Review of a minibinder against a DUF4440 domain-containing protein

A bulky loop tryptophan was the most distinctive residue of the site on this target, a DUF4440 domain-containing protein from Actinomycetes.

Target sequence: MSAVRVADAATRAAVLATEDARRAALVAHDLDALDALFDDTLVHVHAPGLIHTKALLMEHVATRHAYLAVTRDDLVVRTIGDDVAVVTGRIVNRLRTAEGGERTLGGVATQVLVRGDDGRWRFVSFQMTPDGKQEWGALPSQLAAGPDDQKDSAR

Starting binder: MSPVERRHAALSPAERRRTFRRLLRQLEGVLAEFRHAMRYDGDPRLAERIADSYRDLREQMKILIGLGSISPITAADGYFLFRNFENAYDLYV

Co-folded model of the target and the binder:
């Protein structure tokens, strides 16, 4: 018998309120709120594959303050028993860039939450698959030179 | 005019082109260093120090482009590397 179910309305509302709090805390740069929302066992998987424990992620957020907005859409909440929730769906981050400008990065995320003895939901896992193309290609000057042009392409 | 702008403006056109090519190589190195740190190290303070190096290189390269001595295709290499660093930086959130 599978214990996995689509969350009932009350559980869905509580889990999504927890995600709303995470989004708000990131945008407000509220480190105390984030600390309370993250379980001590949190594992955060960044899009490139780097994994942070809670301590490293908290230092990362403290150092960078990347988030201008976080938008969620098409969220599905499933439960495993009474105390584990899995959230999947769209995520769109509006980010402060390295130069102080803005950029939008969208994708799909999976998150896992657990309900503690205090009845509160906390995040234990986050992973995002970003939309769009992979890493870099050849430099413009290298593409213009092309193999058939027989130009020097030592790099 | 900032001190950096004054320094680069004092260069001859040939010196500006040589300086820009040197900065391009440095930026390639900075991007590689950031990707390595992002993949294997995970230290947020190191990542931000590398990003500071990127900002300094970007500022100098944009100044040189604005002074008019850099060919369009060579300037395009600069903007391509800027975009690649920004993409890597944005994925590390």

The structures and the effects of each substitution were inferred by computation, not measured.

The 93-residue helical binder met that tryptophan, target Trp136, with its second helix, while its third and fourth helices and C-terminal tail supplied most of the interface. Each mutant was made from and compared with the baseline, the best design so far. Residues belong to the binder unless marked as the target's.

Mutant 1. The substitution p.Arg55Asn shortened a third-helix residue that lay against target Ala98 and hydrogen-bonded to its backbone. It left predicted affinity about unchanged, and the starting design remained the baseline. Asn55 lost the packing but kept the hydrogen bond, suggesting that arginine's length and charge were dispensable.

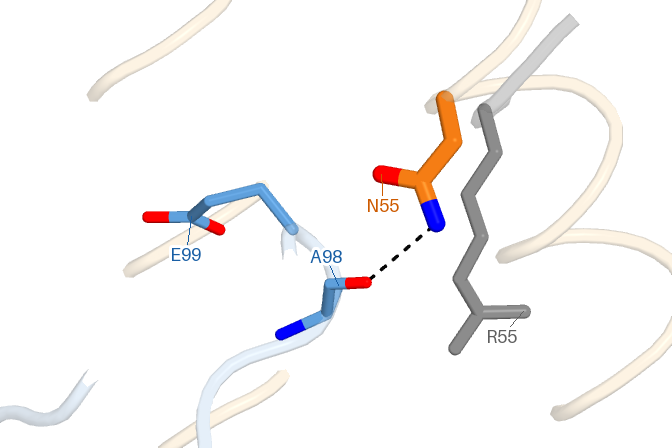
Position 55 with p.Arg55Asn beside target Ala98 and Glu99, showing the old side chain in gray, the new in orange and target residues in blue. Dashes in these pictures mark polar contacts in a single prediction; the discussion ignores those that don't recur across predictions.

Mutant 2. Before p.Arg39Phe/p.Pro44Asn/p.Val93Leu, Arg39 grazed target Leu50, and Pro44 rested on target Glu59 and His60. The terminal Val93 touched target Tyr67 and Leu95, with a backbone hydrogen bond to the tyrosine. The combination was strongly unfavorable for predicted binding. No reliable pose emerged, and no single substitution could be blamed.

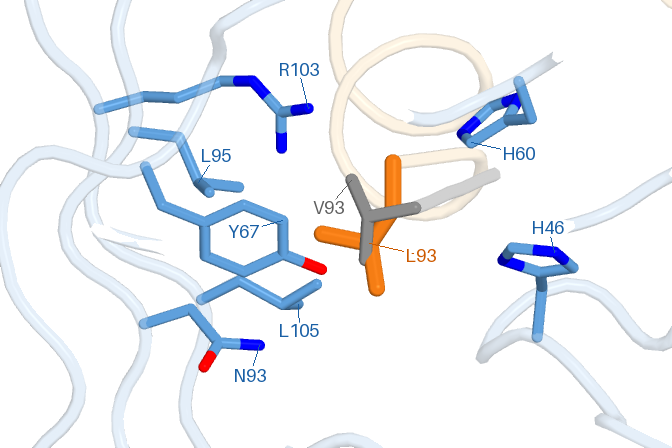
The p.Val93Leu site among target His60, Tyr67, Leu95 and Leu105.

Mutant 3. In the second helix, p.Glu28Met replaced an acid that only brushed target Leu139. Afterward, the binder showed near parity with the baseline in computed affinity. Methionine made equally scant contact, so its hydrophobicity probably went unused.

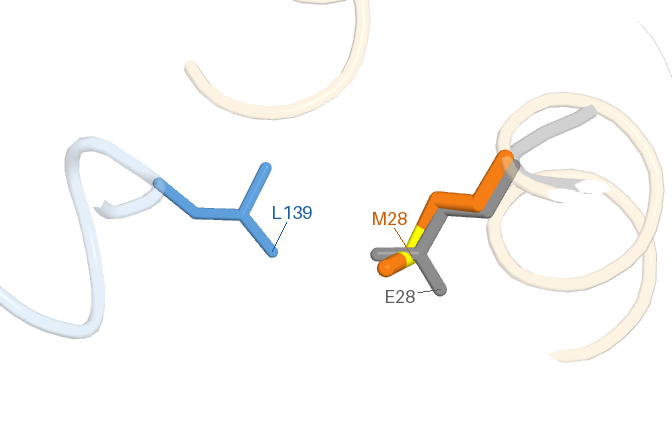
Position 28 with p.Glu28Met near target Leu139.

Mutant 4. In the fourth helix, p.Asp90Tyr removed an aspartate salt-bridged to target Arg64 and Arg103. It produced essentially unaltered binding in the model. Tyr90 lay against target Leu95, Thr97 and Arg103, while Glu48 left target Thr63 to pair with target Arg64. Tyr54 lost its packing and Arg55 its hydrogen bond with target Ala98. These gains and losses plausibly cancelled.

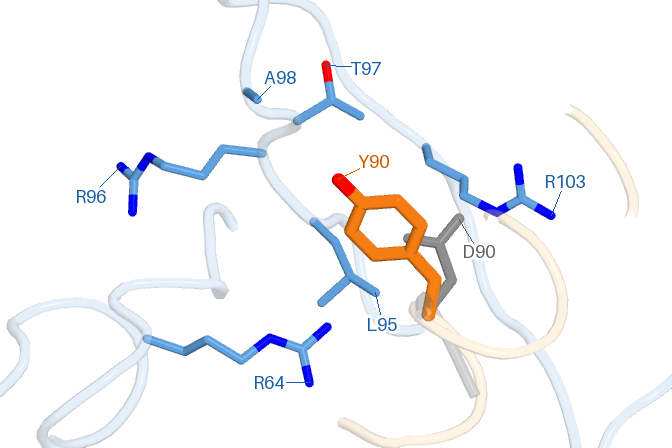
The p.Asp90Tyr site with target Arg64, Leu95, Thr97 and Arg103.

Mutant 5. Next came p.Arg55Pro, at the arginine bonded to the backbone of target Ala98. The predicted call was reduced binding, and the complex could not be modelled with confidence. Proline, unlike arginine or asparagine, cannot donate a hydrogen bond, and it may also have distorted the helix.

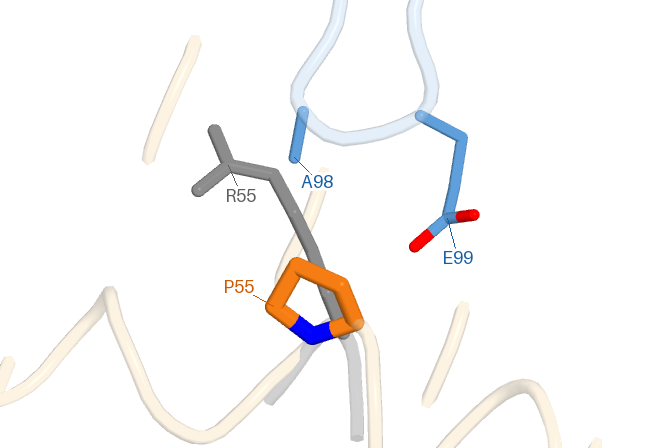
The p.Arg55Pro mutant laid onto the baseline pose, near target Ala98 and Glu99.

Mutant 6. The set p.Arg35Asn/p.Gly42Asn/p.Val93Leu changed the arginine lying on target Trp136, a loop glycine whose backbone bonded to target His52, and the valine beside target Tyr67 and Leu95. Predicted affinity declined sharply, leaving no dependable pose. Lost tryptophan packing, a strained loop or a crowded terminus could each have contributed.

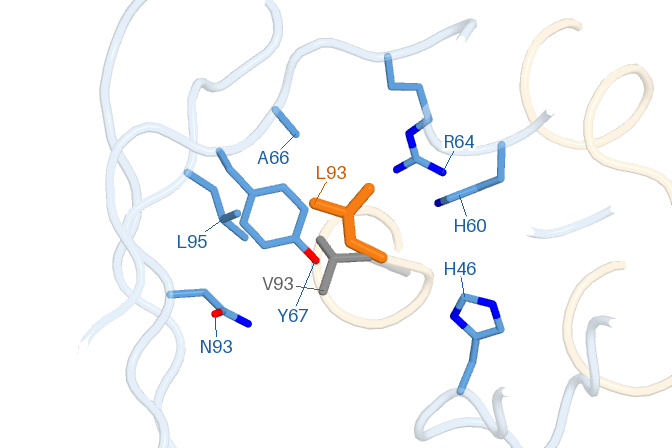
The p.Val93Leu site with target Arg64, Ala66, Tyr67 and Leu95.

Mutant 7. Before p.Glu48Tyr/p.Arg55Tyr/p.Tyr92Glu, Glu48 touched target Thr63 and Arg55 touched target Ala98. Tyr92 sat among target His46, Leu50, His52 and His60, its backbone bonded to target His60 and Arg64. The substitutions greatly lowered predicted affinity, and the binder's placement became uncertain. Trading a well-packed ring for a carboxylate was a likely cause, though it was not tested alone.

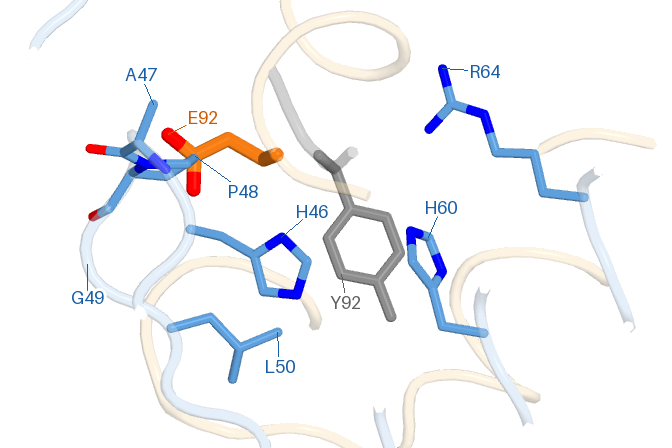
The p.Tyr92Glu substitution laid onto the baseline pose, near target His46, Leu50, His60 and Arg64.

Mutant 8. With p.Met38Phe/p.Arg39Ile/p.Arg58His, two second-helix residues that skimmed target Leu50 changed along with an arginine resting on target Glu99. This was computed to be highly unfavorable for binding. Without a trustworthy pose, the contacts could not explain why.

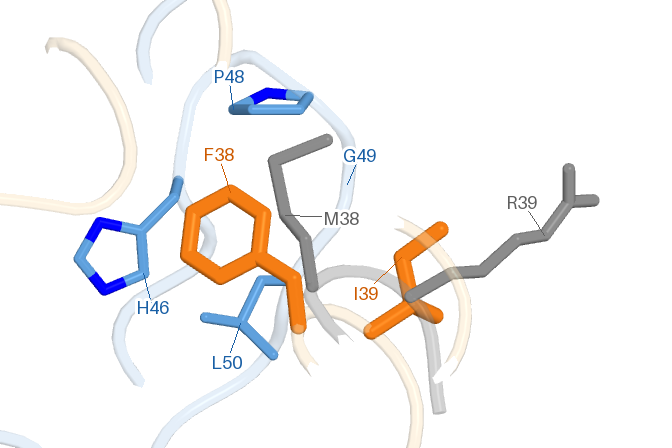
The p.Met38Phe/p.Arg39Ile pair beside target His46, Pro48 and Leu50.

Mutant 9. The set p.Arg58Lys/p.Phe85Gln/p.Val93Leu altered the arginine on target Glu99, a phenylalanine in marginal contact with target Ala98, and the valine on target Tyr67 and Leu95. The binder then showed a large loss in predicted affinity and no settled pose. Every mutant containing p.Val93Leu had fared badly, which cast suspicion on leucine without isolating its effect.

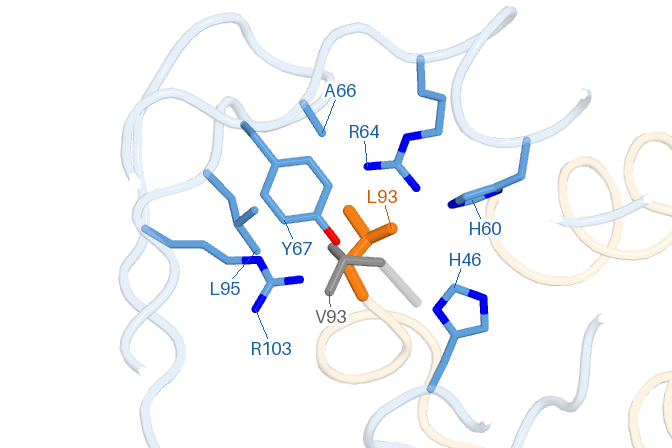
The p.Val93Leu site near target His46, His60, Tyr67 and Leu95.

Mutant 10. In the fourth helix, p.Glu86Trp replaced a glutamate close to the like charge of target Glu99. It produced weaker predicted binding, with no reliable placement. Any relief from repulsion was perhaps outweighed by the bulky ring or by losing an acid near target Arg103.

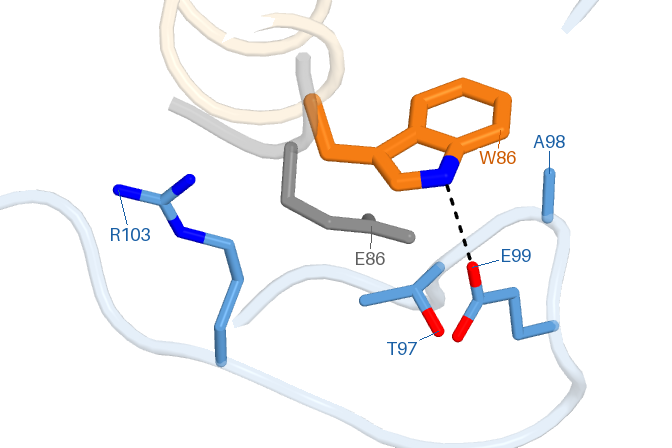
The p.Glu86Trp site with target Thr97, Ala98, Glu99 and Arg103.

Mutant 11. One position along, p.Asn87Arg replaced an asparagine hydrogen-bonded to target Arg103. The predicted call was greatly enhanced binding, and this mutant became the baseline. Arg87 bonded to the backbone of target Asp131 and Gly132. Glu86 gained a salt bridge with target Arg103 and a hydrogen bond to the backbone of target Glu99, while Tyr89 lost a hydrogen bond to target Arg64. Arginine's length probably let it reach carbonyls that asparagine could not.

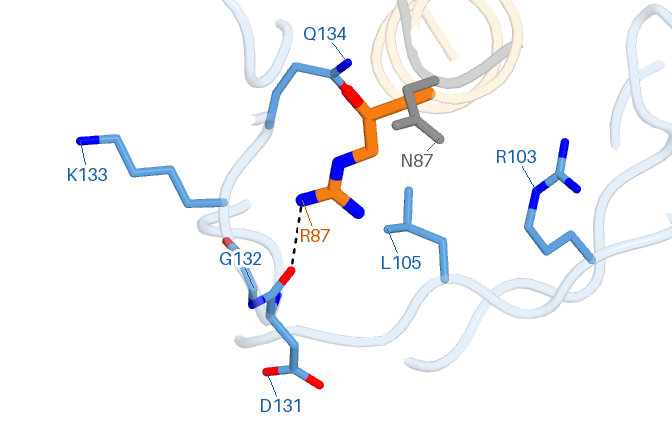
The p.Asn87Arg site with target Arg103, Asp131 and Gly132.

Mutant 12. The substitution p.Met38Ile changed the methionine that skimmed target Leu50. Predicted affinity improved markedly, and Ile38 joined Arg87 in the baseline. Isoleucine settled against target Pro48, and the Val93 backbone hydrogen bond moved from target Tyr67 to target His60. A compact, branched side chain seemingly fitted the proline ring better than flexible methionine did.

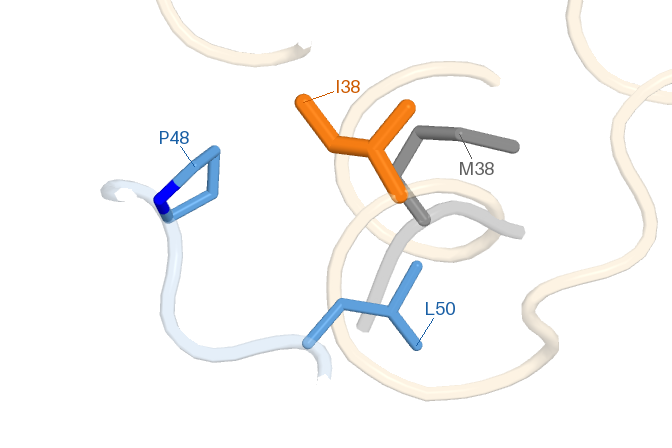
The p.Met38Ile site beside target Pro48 and Leu50.

Mutant 13. With p.Glu28Arg, the charge was reversed at the position brushing target Leu139. This kept predicted affinity about level, and the baseline stood. Arg28 made fuller contact with that leucine, but Asn84 lost its packing against target Trp136, possibly offsetting the gain.

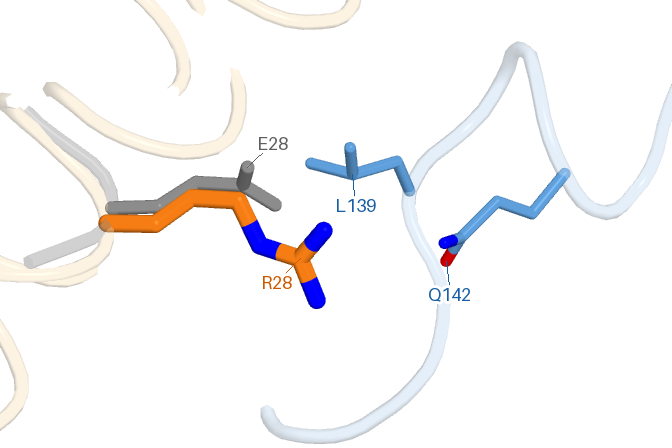
The p.Glu28Arg site near target Leu139 and Gln142.

Mutant 14. The set p.Asp77Thr/p.Arg83Asp/p.Asp90Thr lay along the fourth helix. Asp77 had touched target Leu139 and hydrogen-bonded to target Ser141, Arg83 had no consistent partner, and Asp90 had paired with target Arg103. The combination was favorable for predicted binding and was carried forward whole. Thr77 met target Pro140, Thr90 met target Leu105, and Asp83 took over the salt bridge to target Arg103. Arg21 paired with target Asp149, and Glu28 settled on target Leu139 and Pro140, while Ile73 and Ala76 lost contact with that stretch. Relocating the acid may have preserved charge pairing while allowing new packing, but individual contributions were not separated.

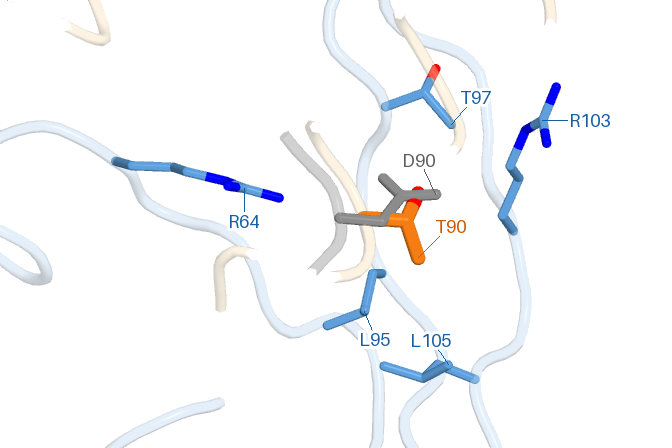
The p.Asp90Thr site with target Arg64, Leu95, Arg103 and Leu105.

Mutant 15. Before p.Arg25Phe/p.Arg55Pro/p.Leu81Pro, Arg25 had no lasting target contact, Arg55 bonded to target Ala98, and Leu81 rested on target Pro140. Afterward, the binder showed a large loss in computed affinity and could not be placed reliably. Prolines in separate interface helices probably disturbed the fold, and p.Arg55Pro had already been unfavorable alone.

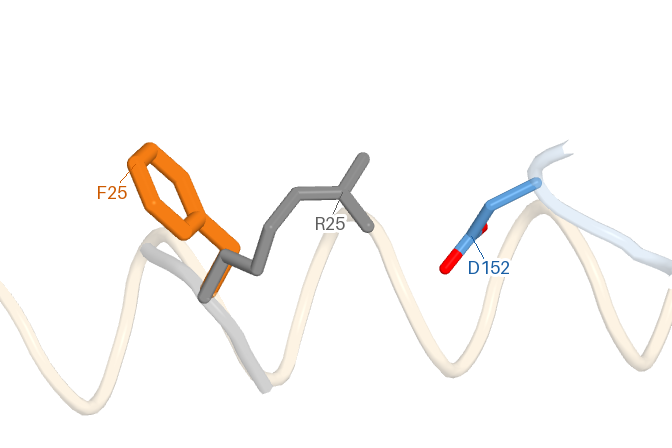
The p.Arg25Phe substitution laid onto the baseline pose, near target Asp152.

The best design was mutant 14, which differed from the start by p.Met38Ile/p.Asp77Thr/p.Arg83Asp/p.Asn87Arg/p.Asp90Thr. It ranked far above the start in predicted binding, with a confidently modelled interface.

Final binder: MSPVERRHAALSPAERRRTFRRLLRQLEGVLAEFRHAIRYDGDPRLAERIADSYRDLREQMKILIGLGSISPITAATGYFLFDNFERAYTLYV

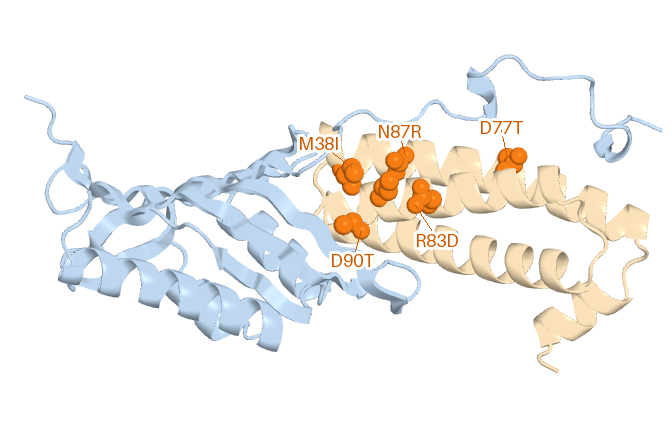
The whole final complex, with the target in pale blue, the binder in pale orange and side chains differing from the start as orange spheres.

For this target, the predictions most clearly favored a branched hydrophobic residue at binder position 38, against target Pro48 and Trp136, and arginine at 87, although its bonds to the target backbone were not evident in the final model. As a group, they also favored an acid at 83 facing target Arg103 and threonines at 77 and 90 against target Pro140 and Leu105.

The favored interface retained Arg35 on target Trp136, Glu86 near target Arg103, and a largely hydrophobic C-terminal segment. There, Tyr89 lay on target Arg64, Leu91 on target Pro48 and Leu105, Tyr92 among the target histidines, and Val93 on target Tyr67 and Leu95. Position 28 tolerated methionine or arginine, and 55 tolerated asparagine. The predictions disfavored proline at 55 and tryptophan at 86. They also argued against replacing Tyr92 or Val93, though that evidence came only from combined substitutions.